Q: The target is a medium-chain acyl-CoA ligase from Amniota: MADVPSIWWTSHASLLSFPCAHGQAGERPANPALWWVNGKGDEVKWSFEELGSLSRKAANVLTDPCGLKRGDRVAVILPHIPDWWLVNVACMRTGLVFMPGTTQLRAKDILYRLQASKAKCIVASEEVVPAVESIISECPDLKSKLLVSPHSQSGWLSFQELFQ

The starting design is a 64-residue minibinder: QNSDEIRLAKAIVQLFLQLLENDDFDDEDGKFEMIFIFRDDDDGKVLTMIITREGKNIRVEIEQ

In silico complex, binder last:
Amino acid sequence: MADVPSIWWTSHASLLSFPCAHGQAGERPANPALWWVNGKGDEVKWSFEELGSLSRKAANVLTDPCGLKRGDRVAVILPHIPDWWLVNVACMRTGLVFMPGTTQLRAKDILYRLQASKAKCIVASEEVVPAVESIISECPDLKSKLLVSPHSQSGWLSFQELFQ
Amino acid sequence: QNSDEIRLAKAIVQLFLQLLENDDFDDEDGKFEMIFIFRDDDDGKVLTMIITREGKNIRVEIEQ
């Protein structure tokens, strides 16, 4: 790896070259590790140090209150908000299998994913909760439900509260 | 047509490589796996993308 690991594939895929390109352009790619904006003027900007610290906190939420262990599958149905990236990196740190899906998945699509993977945890945004609740009784392997929202839901762990 | 999916995979791998370079990870025997399932609503075509890490090596597999 000189300074960057190589990437290979065994199926139909392009070889990828990986300069640092996550932030807005400056003369030096020491730009933030995450620069998230939405259409309402909200903005989140994290250095690599901040992302490191925050993702370690997210990892603790997954391994402690959610009770997850290396190799467990985590279905993650969130928009691509900063918390999506925190959970993504947290799974990189912990060896949890990160299995993301769009918030537009129908309940039957969520059910299929949970059953096929035997996921131990689902991480979901508030708008996904009704779909999950409609099929949760058919997912016996699921042990924890983690809500990413400023609001609470009965029966769901709160990411925001636990993240502190 | 998989450009958005490839762009996402590139961003994820780039982020990991930068985190590794900044000594945020144990780089000896660390492993992770990510599984993406992308479905085209028009024709029902499914693309499965798997990103795996073994130590300092990252592998991206795409199956249709």

How does it sit?

A: Nothing here is assayed; the structures and all effects on binding are model predictions. The binder's first helix lays L8, I12, L15, F16 and L19 along a hydrophobic patch around target W85, V89 and M92. In the following loop, binder D24 forms salt bridges with target R56 and R93. The binder's first strand pairs with the backbone of target F98. This design is our first reference, and all mutations are in the binder.

Q: With A11K, N22A and F32L, is binding tightened or loosened?

A: Greatly loosened, by the look of the prediction, with no reliable pose. Lysine may crowd target W85, which alanine only grazed, and leucine may cover target M92 less well than phenylalanine.

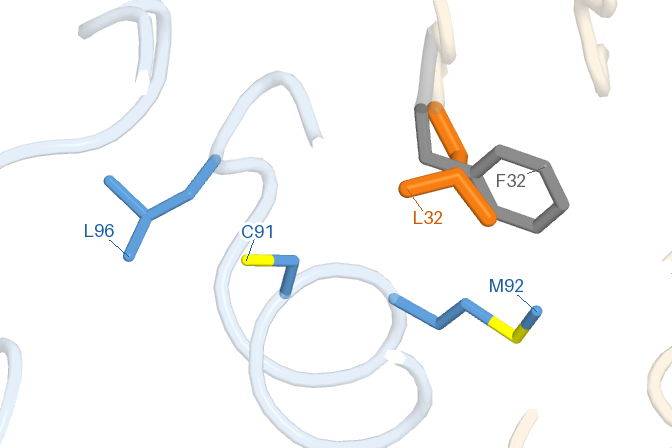
Binder F32L with target C91, M92 and L96; the old side chain is gray, the new one orange and the target's residues blue. Each close-up shows one of several predicted models, with close polar atoms joined by dashes; the discussion ignores those that don't recur across predictions.

Q: Could F16Y, E33Y and R59K boost binding?

A: No, predicted binding falls sharply. The original residues touch target M92, V97 and W8, respectively. The variant has no dependable placement, so the contacts cannot single out a cause.

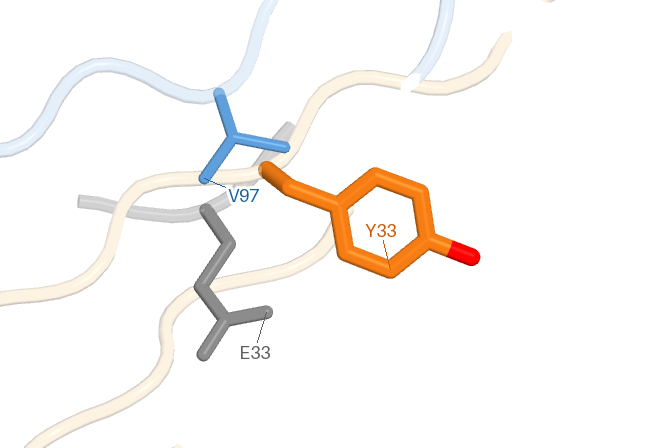
Binder E33Y beside target V97.

Q: Are L17I, F25Y and K56I likely to strengthen binding?

A: No, they probably weaken it greatly, and the pose is unresolved. Of these positions, only F25 is firmly engaged, against target M92 and R93, making its added hydroxyl a suspect.

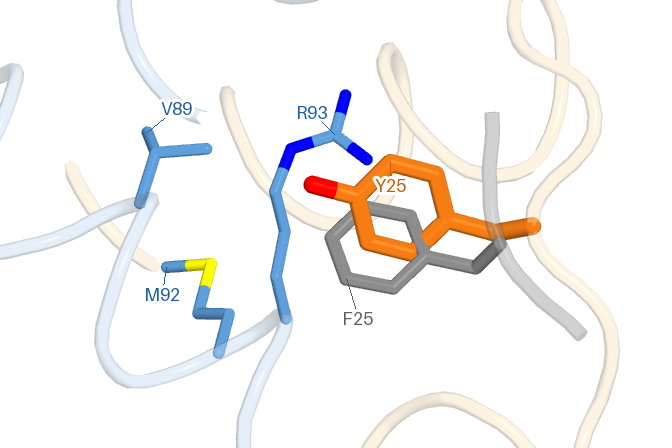
Binder F25Y with target V89, M92 and R93.

Q: Does the Q18A, F25Y, K31Q variant gain or lose affinity against the reference?

A: It loses much of its predicted affinity. Binder A18 still meets target F48, and Q31 gains a backbone hydrogen bond to target R70. But binder Y25 loses target M92, and the shifted pose breaks binder D24's salt bridge to target R93. Tyrosine may unsettle the loop.

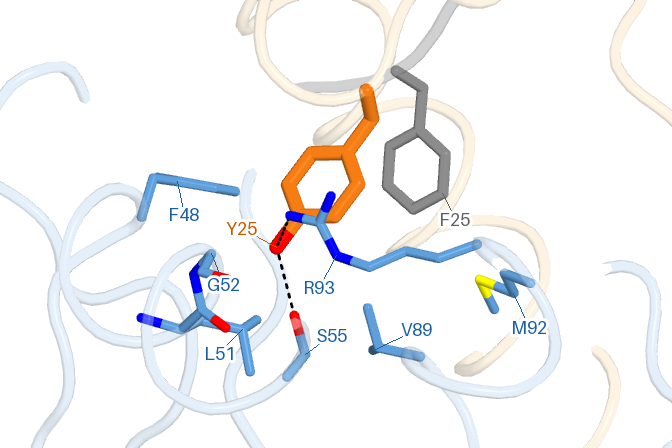
Binder F25Y with target residues including F48, V89, M92 and R93.

Q: With A11T, F25Y and E33L, is binding tighter or looser?

A: Far looser in the model, with no trustworthy pose. F25Y is again a suspect, though branched threonine could also strain the binder's helix beside target W85.

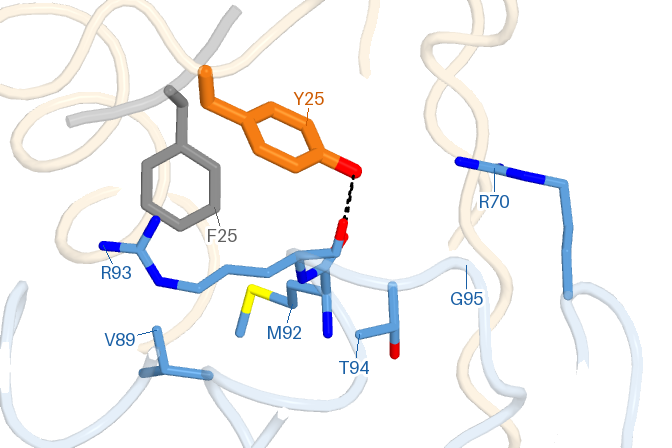
Binder F25Y with target residues including R70, M92 and R93.

Q: Could V13P, E33D and K56Q boost binding?

A: No, a large loss is expected, and the placement is uncertain. Binder V13 rests on target F18 from mid-helix, where proline, lacking a backbone NH, probably disrupts the fold.

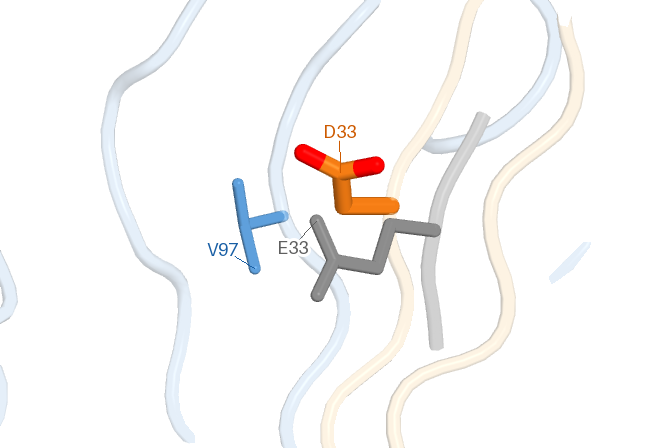
Binder E33D beside target V97.

Q: Are L8Y, L17I and I58M likely to strengthen binding?

A: No, they probably weaken it. Binder Y8 keeps target H80 and W85 and adds W84, I17 reaches target P5, and M58 only skims the surface. Elsewhere, binder V13 loses target F18 and M34 loses target N88, which may outweigh the gains.

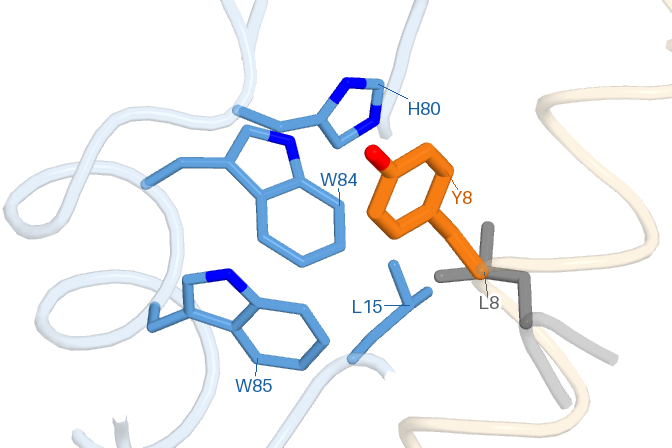
Binder L8Y with target L15, H80, W84 and W85.

Q: Does the A9S, F25Y, R59Y variant gain or lose affinity?

A: It is predicted to lose heavily, with no settled pose. Binder R59's contact with target W8 may suffer. Every variant with F25Y has fared badly, though none tests it alone.

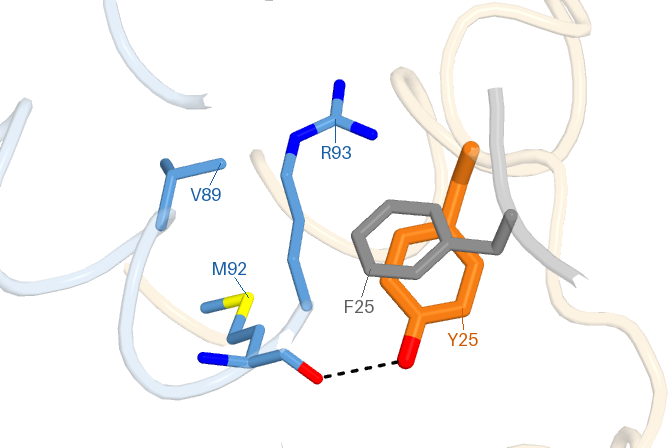
Binder F25Y near target V89, M92 and R93.

Q: With L8I, F32Y and I62A, is binding tightened or loosened?

A: Much loosened, as modelled, and no pose is convincing. Isoleucine may fit target H80 and W85 less well than leucine, while tyrosine brings a polar group toward hydrophobic target M92.

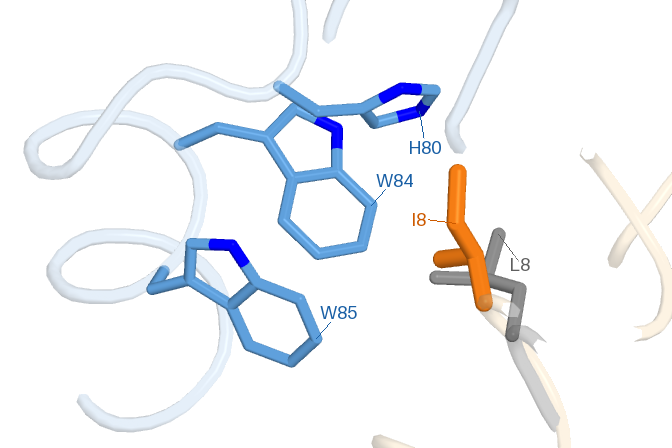
Binder L8I with target H80, W84 and W85.

Q: Could K10A, E21L and F32Y boost binding?

A: No, computed binding drops steeply. Alanine trims the side chain lying on target F18, and leucine removes a like charge near target D3. Without a reliable pose, the recurring F32Y is only a suspect.

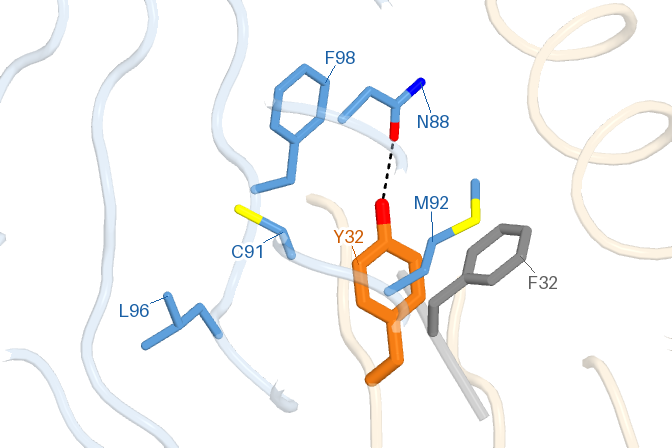
Binder F32Y with target N88, C91, M92, L96 and F98.

Q: Are E33K, F36Q and I62H likely to strengthen binding?

A: No, they probably weaken it severely, leaving no clear pose. The binder's pairing strand reverses a charge beside target V97 and loses the ring against target P100; either could hurt.

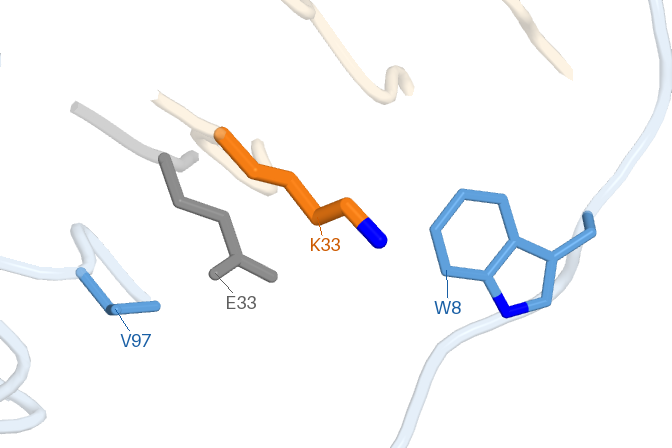
Binder E33K with target W8 and V97.

Q: Does the F32E, I35A, I58V variant gain or lose affinity?

A: It loses a great deal in the prediction, and its placement is doubtful. Putting a charge by target M92 and shrinking the side chain on target V97 plausibly strips the strand of hydrophobic support.

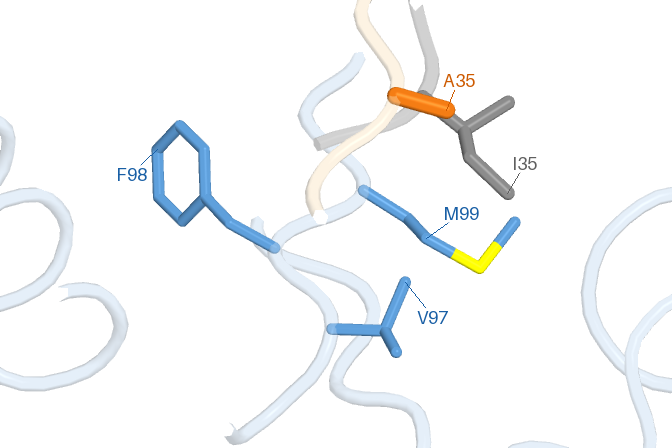
Binder I35A, overlaid on the reference pose, with target V97, F98 and M99.

Q: With K10E, E21D and F32W, is binding tightened or loosened?

A: Tightened, by the look of the prediction, so this becomes the reference. Binder W32 keeps target M92 under a larger ring, and the shorter D21 no longer sits near target D3, perhaps easing repulsion. Binder E10 lets go of target F18, while K31 gains a backbone hydrogen bond to target R70. No single mutation can take the credit.

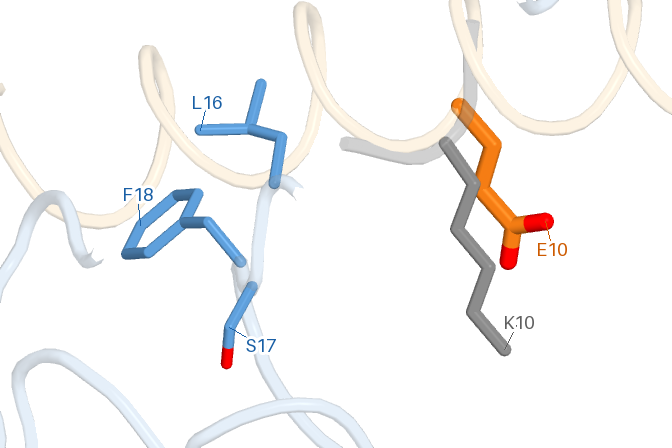
Binder K10E with target L16, S17 and F18.

Q: Could I6L, Q18R and E61T boost binding?

A: No, predicted binding stays about level, and the reference stands. Binder R18 keeps target F48, adds P19 and hydrogen-bonds to the backbone of target P32. Binder L6 and T61 make no lasting contact. The extra contacts bring no evident net benefit.

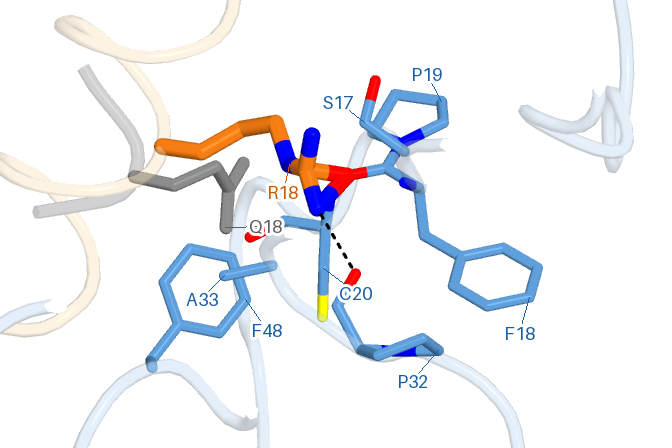
Binder Q18R with target residues including P19, P32 and F48.

Q: Are D4E, I6L and D24E likely to strengthen binding?

A: No, they are predicted to be neutral and are not kept. The longer binder E24 reaches target F48 and G52 and retains the salt bridge to R56, but loses the one to R93, possibly an even trade.

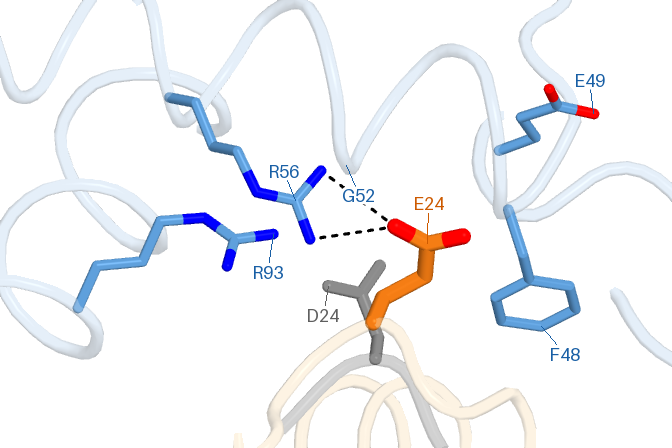
Binder D24E with target F48, E49, G52, R56 and R93.

Q: Does the A9L, M34Q, F36Y variant gain or lose affinity?

A: Neither; modelled affinity is roughly conserved, so the reference stays. Binder Q34 and Y36 both hydrogen-bond to target N88, perhaps offsetting position 34's lost contact with target M92. Binder L9 stays clear of the target.

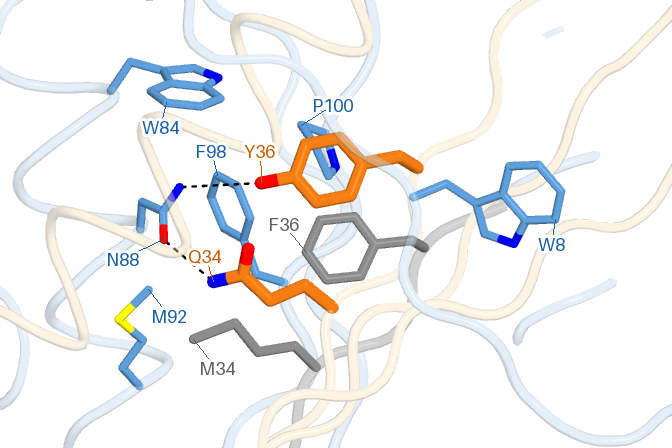
Binder M34Q and F36Y with target residues including N88, M92, F98 and P100.

Q: With D4E, L8F and Q64E, is binding tighter or looser?

A: Looser, according to the model. In the reference, binder L8 nestles among target W8, H80, W84 and W85; phenylalanine keeps only H80 and W85. Neither glutamate engages the target, so a poor fit of the rigid ring seems the likeliest cause.

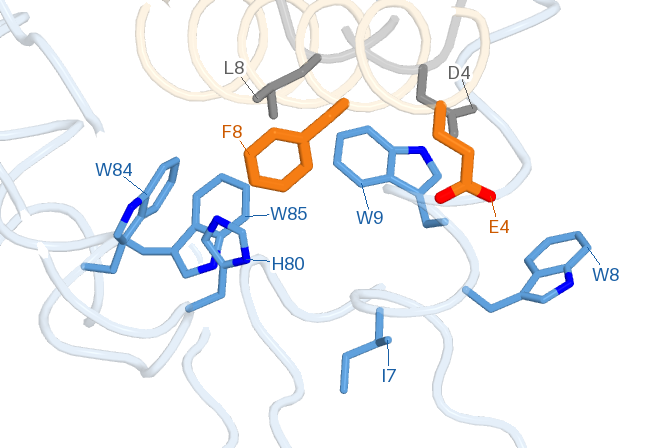
Binder L8F and D4E with target residues including W8, H80, W84 and W85.

Q: Could D4N, A11N and E33Q boost binding?

A: No, binding is expected to stay level, and the reference is unchanged. Binder N11 only brushes target W85, as alanine did. Binder Q33 preserves the contact with target V97 and the backbone pairing with F98, suggesting that position's charge is dispensable.

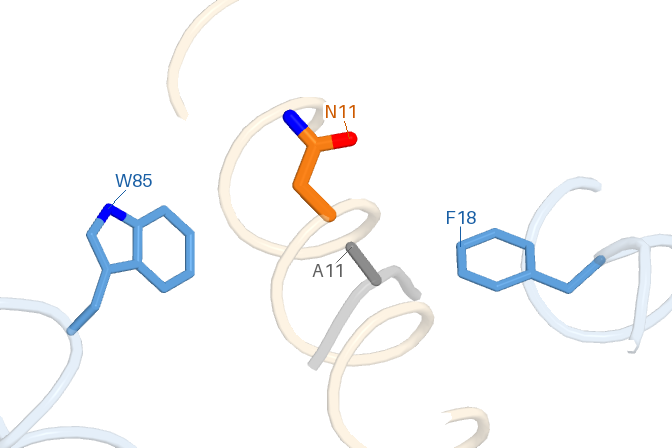
Binder A11N with target F18 and W85.

Q: Are Q18R, D24E and K56R likely to strengthen binding?

A: Yes, the prediction is stronger binding, and all three are kept. Binder R18 lies against target P5, S6 and F48 and hydrogen-bonds to the backbones of P32 and A33. Binder E24 touches target F48 and keeps the salt bridge to target R56, while the binder's own R56 makes no stable contact. Q18R and D24E each appeared in a neutral variant, so they may work together, I6L may have masked them, or K56R may help indirectly.

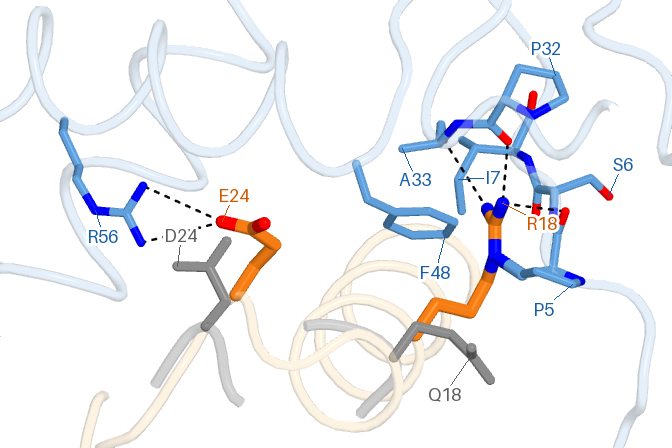
Binder Q18R and D24E with target P5, S6, I7, P32, A33, F48 and R56.

Q: Which design comes out best?

A: The predictions favor the one carrying K10E, Q18R, E21D, D24E, F32W and K56R: QNSDEIRLAEAIVQLFLRLLDNDEFDDEDGKWEMIFIFRDDDDGKVLTMIITREGRNIRVEIEQ

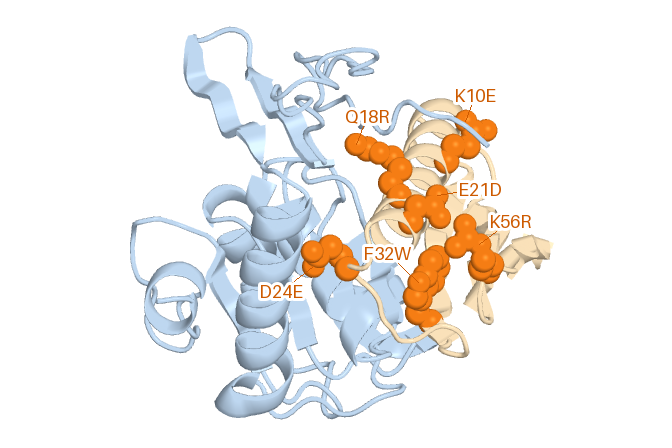
The final complex, with the target pale blue, the binder pale orange and side chains that differ from the start as orange spheres.

Q: What does this target want from a binder?

A: The predictions favor a hydrophobic helix face, binder L8, I12, L15, F16 and L19, over target W84, W85, V89 and M92. They also favor a strand paired with target F98, with binder I35 on target V97 and an aromatic ring at 36 on target P100. Around target M92, they prefer phenylalanine at binder 25 and tryptophan or phenylalanine at 32. At the rim, they favor binder R18 reaching the target backbone together with E24 facing target R56.

They disfavor variants with tyrosine at binder 25 or 32, leucine or glutamate at 32, aromatic rings at 8, or proline within the helix. Since the mutations always come in groups, each preference remains an inference.